# Reading a minibinder interface on a DUF86 protein

The target is a DUF86 domain-containing protein, or possibly one domain of it. Its site is a mostly helical surface that mixes charged and hydrophobic side chains.

Target sequence: MSHDVLSEQQRYLAQLLEAIQRCAWFLQQSRNKITWPIDGEWLAEHKKDVDYFETLAAINERFAKLQDSIASTMRHSALLAGESTDSFLKVLALFEKQGVINATSDWQRCRAIRNIAAHDYSTDYEQIAEHFNLLNELADILLVTSQRLMAWNAEQLSIYPASPDFSAEFDSLFL

Starting minibinder: GRPLTSREAVELSVAVRKVLMKQGPDEALAERAYDGFDGMSVAEKLAFVNRLIEEVPEEDKPALREVAAFFESALAA

Computed backbone of the complex, before any changes:
């Protein structure tokens, strides 16, 4: 890999690490606005609460964006470590072995929950509440993975977020 | 038929994904198939799993048959 391409990949990984910190912190701020677990009967009684449902939409969007950012970061981290990136399953296996991910099935649960769109087309408020309660449980997997991936890159590659702007905020999620 | 809970849908998706990950070298295509599966109706998911049962080794069929039986039960409810 040429020097110019290597430097570009290192800068991009630093940008991804910053994006993870920012996205994880905002995801948590949105989660903090909700009293968990969500009660389906309460949700039905508040079905026209625009701000509440906008918060749920933000949680969903930020969950998906965080998982995508983690995926990109794992792929680029593996590349710079000289590991195979021919398939994302190999990248997942690497980071499972490294202890960044506890189990690939946990990652797959996160992927599946974000793909389920039942809440978009339903007035079954028990189902909507159950969906977001599960998504909220799974959000902790993404936050812990983010923390471990940040530490892994610092320790293994000496690569840090492109800016410290959200580093204190990010670190505060794990106190 | 009854709708699945999100927990049921997620766990059934993981069971199918475990078998799909064994089937071929094109993991990017397999990932797109997984995402498509999650968005299917219960009837479409059942059809997908029944086709998959025909294509996988005998050792993988029992897990998929359990998934198919779950979808059949939900459709019959």
């Amino acid at each position: 890999m040429s020097h110019d391409v290597l430097s570009e990949q290192q800068r991009y990984l630093a940008q991804l690490l910053e994006a993870i910190q920012r996205c994880a912190w905002f995801l948590q701020q949105s989660r903090n606005k909700i009293t968990w677990p969500i009660d389906g009967e309460w949700l039905a009684e508040h079905k026209k609460d625009v701000d509440y449902f906008e918060t749920l939409a933000a949680i969903n969007e930020r969950f998906a964006k965080l998982q995508d950012s983690i995926a990109s970061t794992m792929r680029h981290s593996a590349l710079l470590a000289g590991e195979s990136t021919d398939s994302f399953l190999k990248v997942l296996a690497l980071f499972e072995k490294q202890g960044v991910i506890n189990a690939t099935s946990d990652w797959q649960r996160c992927r599946a929950i974000r793909n389920i769109a039942a809440h978009d087309y339903s007035t079954d408020y028990e189902q909507i509440a159950e969906h977001f309660n599960l998504l909220n449980e799974l959000a902790d997997i993404l936050l812990v993975t983010s923390q471990r991936l940040m530490a892994w890159n610092a320790e293994q590659l000496s690569i840090y977020p492109a800016s410290p702007d959200f580093s204190a905020e990010f670190d505060s999620l794990f106190l | 038929g009854r709708p699945l809970t999100s927990r049921e849908a997620v766990e059934l998706s993981v069971a199918v994904r475990k078998v799909l990950m064994k089937q071929g070298p094109d993991e990017a295509l397999a990932e797109r198939a997984y995402d498509g599966f999650d968005g299917m109706s219960v009837a479409e998911k059942l059809a997908f799993v029944n086709r998959l049962i025909e294509e996988v080794p005998e050792e993988d069929k029992p897990a998929l048959r359990e998934v198919a039986a779950f979808f059949e039960s939900a459709l019959a409810a």

The binder reaches the site through its first two helices and nearby loops. It has 77 residues, so any higher number below belongs to the target. Structures and outcomes alike are computed, with every verdict on binding drawn from a model rather than a measurement. Each candidate is built from and compared with the reference, the best design so far.

## The N-terminal loop and helix 1

What happens when P3R is combined with V14A?

The pair is predicted to be deleterious. In the binder's opening loop, R3 packs on target Q127, which proline only grazed. On helix 1, however, A14 merely brushes target Q108 and R109, where valine packed, and binder R17 ends up near the like charge of target R111. Either change could contribute, but neither mutation is tested alone.

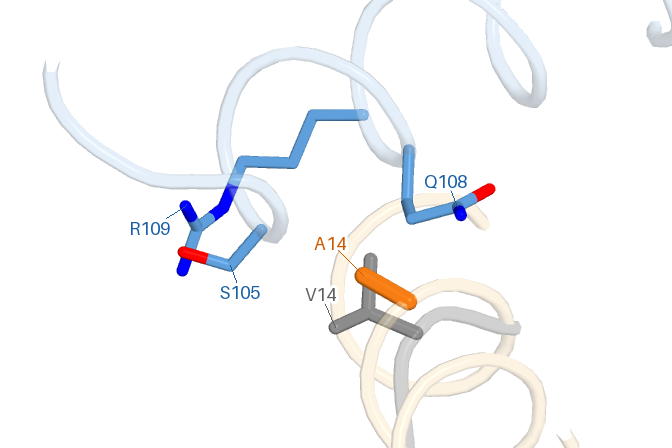
V14A beside target S105, Q108 and R109, with the old side chain gray, the new one orange and target residues blue. Here and below, any dashes link polar atoms that lie close in one sampled model; the description keeps to bonds found in a majority of the models.

## Helix 2 and the loops

How does the binder fare with P3G and D38E?

This candidate underperforms in silico. G3 has no lasting target contact. On helix 2, the longer E38 still packs on target A112 and N115 but lacks aspartate's hydrogen bond to N115. Binder D35 also loses hold of N115, so weaker contact around that residue may be part of the cost.

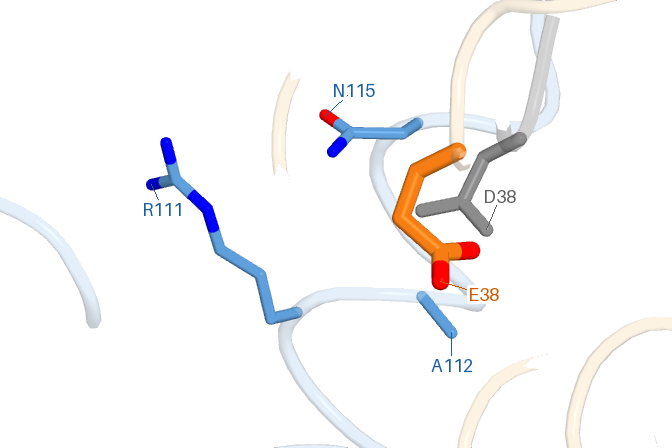
D38E near target R111, A112 and N115.

And if D38E is paired with E31M?

The combination is predicted to be neutral, and the reference stands. M31 skims target R111 just as glutamate did. This time E38 keeps the hydrogen bond to target N115 and also packs on I116. Glutamate can evidently fit here, so its length alone is unlikely to explain the previous result.

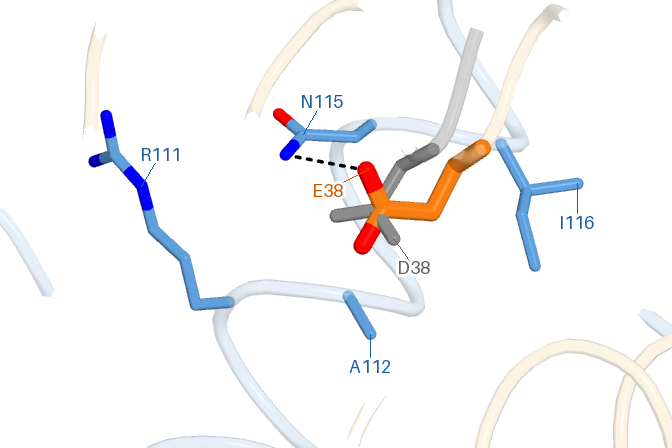
D38E with target R111, A112, N115 and I116.

What is the effect of E27N with D38S?

Together they are predicted to be harmless, though not adopted. N27, in a binder loop, still packs on target L89 but gives up hydrogen bonds to S87 and the L89 backbone. The short S38 hardly reaches target A112 or N115. Meanwhile binder Y34 gains a hydrogen bond to the Q108 backbone and packs on R111, which may compensate.

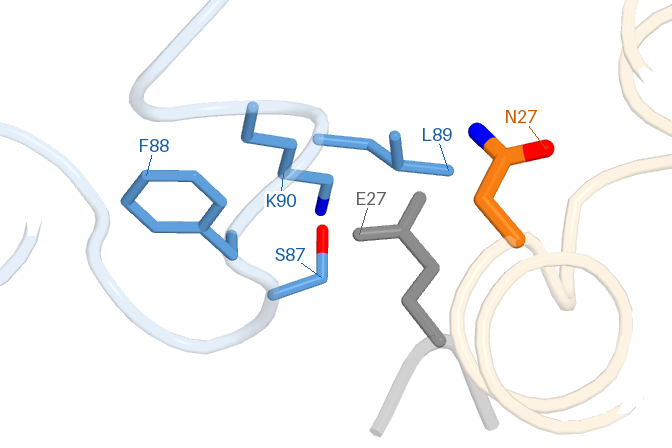
E27N beside target S87, F88, L89 and K90.

## Along the two contacting helices

What do L4I and S6G do?

They are expected to reduce affinity sharply. I4 loses the backbone hydrogen bond to target Q127. Near the start of helix 1, G6 keeps its backbone bond to target E130 but has no side chain to hydrogen-bond with or pack on H131. Binder R7 loses its own backbone bond to E130, suggesting that this end of the helix is less well seated.

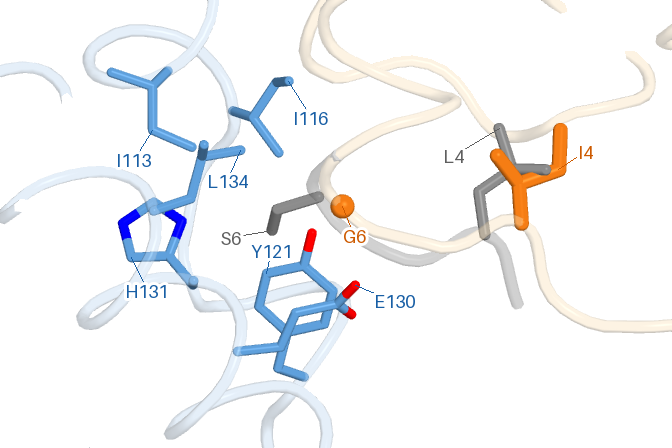
S6G and L4I, with target residues including I116, E130, H131 and L134.

How do V10A and D35T compare with the reference?

These mutations are predicted to be harmful. Binder V10 packs against target R109, A112 and I113, whereas the smaller alanine only grazes A112 and I116. Short, uncharged T35 loses aspartate's salt bridge to target R111 and its hydrogen bond to N115. Lost packing and lost polar contacts are both plausible causes.

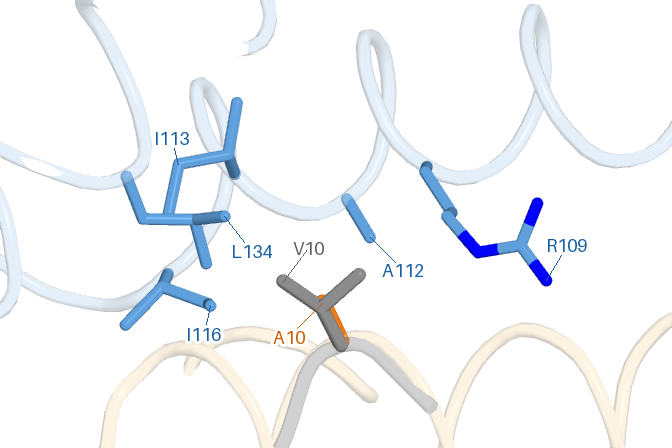
V10A among target R109, A112, I113, I116 and L134.

What follows from E31Q and S41T?

The predicted effect is neutral, so the reference is kept. Binder E31 only skims target R111, and glutamine makes no persistent contact. Neither serine nor threonine at loop position 41 engages the target. Binder R17 gains a hydrogen bond to target Q108, with no clear benefit.

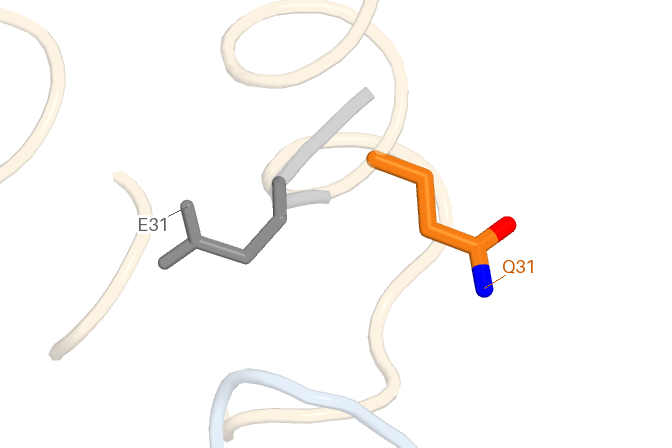
E31Q, with the old binder laid onto the new pose and no target residue near enough to draw.

What about E11M with E31P?

This pair is predicted to be strongly deleterious. Uncharged M11 gives up glutamate's salt bridge and packing with target R109. P31 makes no steady contact, and binder D38 loses its hydrogen bond to target N115. Proline lacks the backbone NH that helices rely on and may disturb helix 2, so the lost salt bridge need not be the main cause.

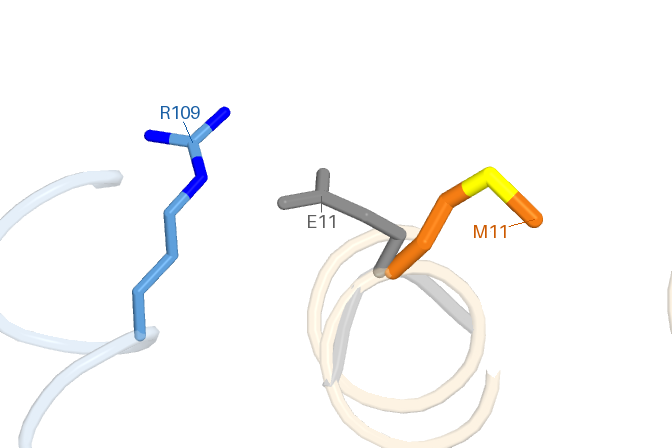
E11M beside target R109.

How does the design respond to R7I and E11D?

It underperforms by a wide margin in silico. I7 retains the backbone bond to target E130 and the packing on L134, but cannot form arginine's salt bridge with E137. The shorter D11 still pairs with target R109, though without packing on it. The missing bridge to E137 is a reasonable suspect, but the two mutations are not separated.

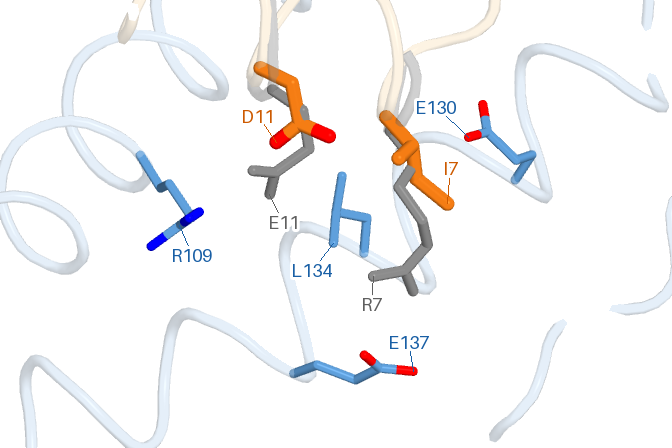
R7I and E11D with target R109, E130, L134 and E137.

What comes of S6T plus M21W?

A large loss of affinity is expected. T6 still packs on target H131, but its side chain hydrogen-bonds to E130 instead. Binder L4 and R7 lose their backbone bonds to target Q127 and E130. Further along helix 1, the bulky W21 adds target L92 to methionine's contact with L89. Threonine's extra methyl may unsettle the helix start, although tryptophan could also contribute.

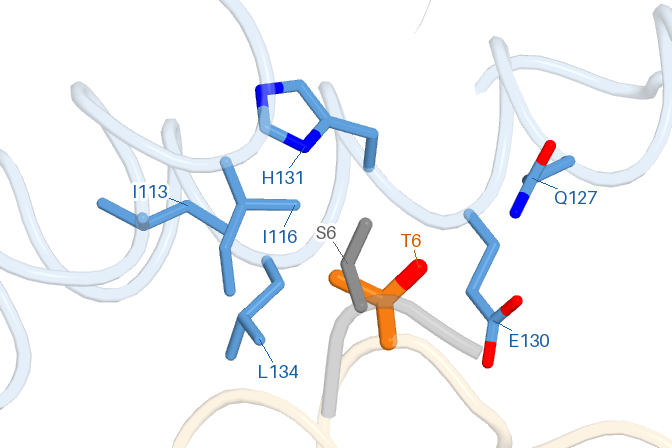
S6T with target residues including Q127, E130, H131 and L134.

Where do R17F and F71L leave the design?

The candidate outperforms in silico and becomes the reference, carrying both mutations forward. R17 packed on target Q108 and R111, placing one positive side chain beside another. F17 packs on L89, T104 and Q108, a partly hydrophobic patch that plausibly suits an aromatic ring better.

Binder S13 now hydrogen-bonds to target Q108, and binder Y34 bonds to W107 and packs on R111, although D35 lets go of N115. Position 71, on helix 4, is away from the interface before and after, but an indirect contribution remains possible.

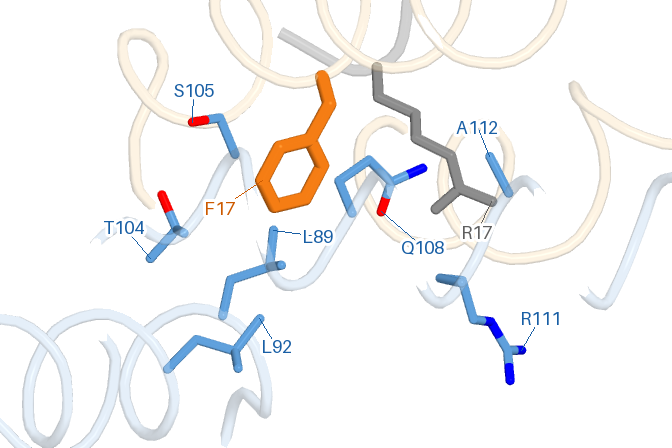
R17F with target residues including L89, T104, Q108 and R111.

What is the result of V14E and Y34V?

Against the new reference, they are predicted to be harmful. E14 hydrogen-bonds to target S105 and packs on S105 and R109, while binder E11 loses its bridge to R109. Y34 packed on target F88, Q108 and R111 and bonded to W107, but valine only brushes Q108. Losing the ring and its hydroxyl may outweigh the new polar contact.

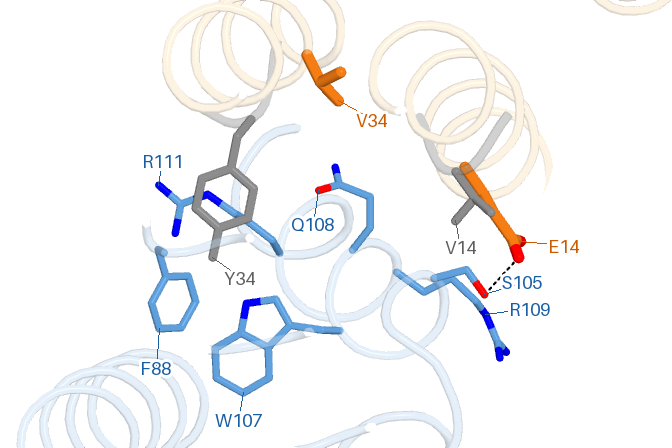
V14E and Y34V near target F88, S105, W107, Q108, R109 and R111.

## The face of helix 1

How do A9V and E11I perform?

They are predicted to be neutral and are not retained. V9 packs on target I116, which alanine scarcely reached, while I11 loses the salt bridge to target R109. Binder L4 and S6 also shed bonds to Q127 and E130. Either the new packing compensates, or the position 11 bridge matters less than the earlier candidates might suggest.

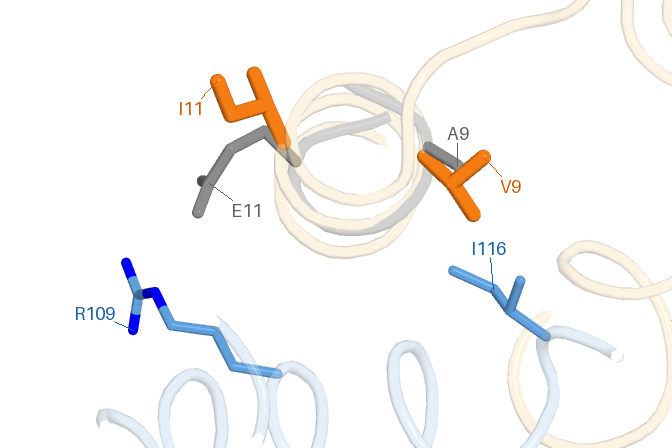
A9V and E11I with target R109 and I116.

What happens when S6T accompanies V10Y?

Affinity is expected to fall steeply. T6 shifts its hydrogen bonds from target E130 and H131 to Q127. Y10 packs only on target R109, abandoning valine's contacts with A112, I113 and L134. Binder R7 loses its bonds to E130 and E137, and E11 its bridge to R109. Tyrosine may be too large to fit, though S6T also appeared in an earlier steep decline.

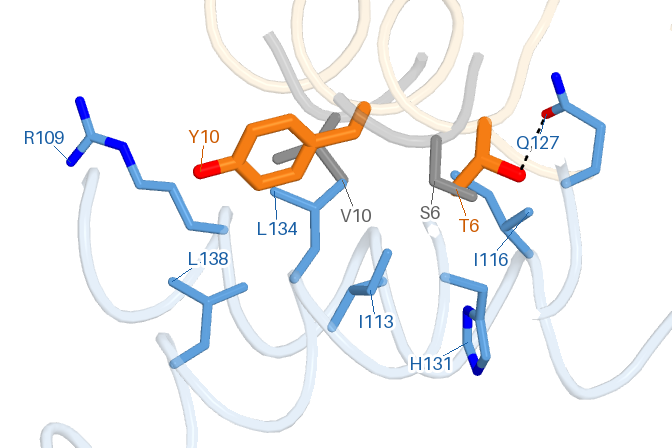
S6T and V10Y with target residues including R109, I113, Q127, H131 and L134.

What do L12V and V14A do together?

They are predicted to be beneficial, and both enter the reference. Position 12 has no lasting target contact with either side chain. A14 packs on target S105 and R109, where valine met Q108 and R109. Binder E11 regains packing on R109 and Y34 gains a backbone bond to R111, while the L4 bond to Q127 and the D35 bridge to R111 disappear.

V14A underperformed alongside P3R, so its effect may depend on context. A small side chain might let the helix settle closer once F17 is present, but L12V could also be responsible.

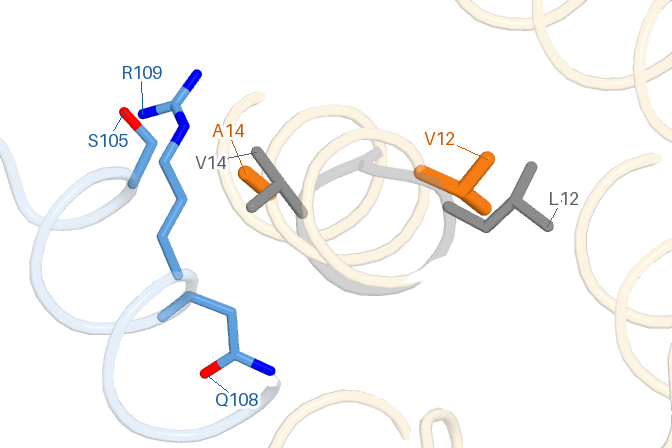
V14A and L12V with target S105, Q108 and R109.

## What the target wants

The best design carries L12V, V14A, R17F and F71L. It far outperforms the start in silico, with a confidently predicted interface.

Final minibinder: GRPLTSREAVEVSAAVFKVLMKQGPDEALAERAYDGFDGMSVAEKLAFVNRLIEEVPEEDKPALREVAAFLESALAA

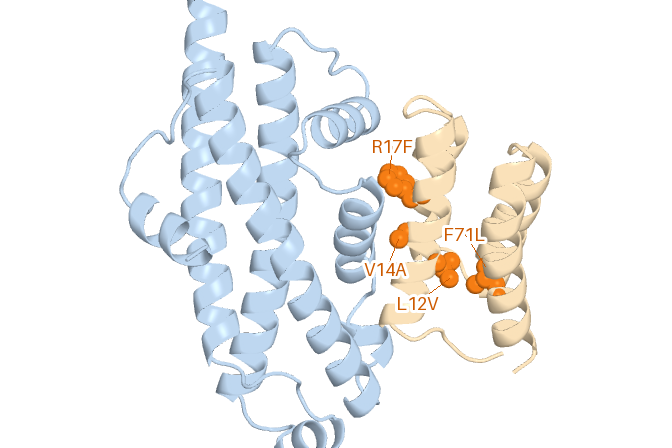
The final complex, with the target pale blue, the binder pale orange and side chains that differ from the start as orange spheres.

Because mutations came in pairs, single-position preferences are inferences. Near the start of helix 1, the predictions favor binder S6 bonding to target E130 and H131, R7 pairing with E137, and a medium hydrophobic V10 against A112, I113 and L134. Further along, they favor S13 bonding to target Q108, a small A14 against S105 and R109, and an aromatic F17 on L89 and T104, supported by M21.

On helix 2, they favor binder Y34, whose ring lies against target F88, L89 and R111 and which hydrogen-bonds to W107. Binder E11 pairs with target R109, E31 bonds to S87 and D38 bonds to N115, but each is replaced in at least one neutral candidate.

The predictions argue against glycine or threonine at binder position 6, losing the positive charge at 7, alanine or tyrosine at 10, proline at 31, and removing the ring at 34.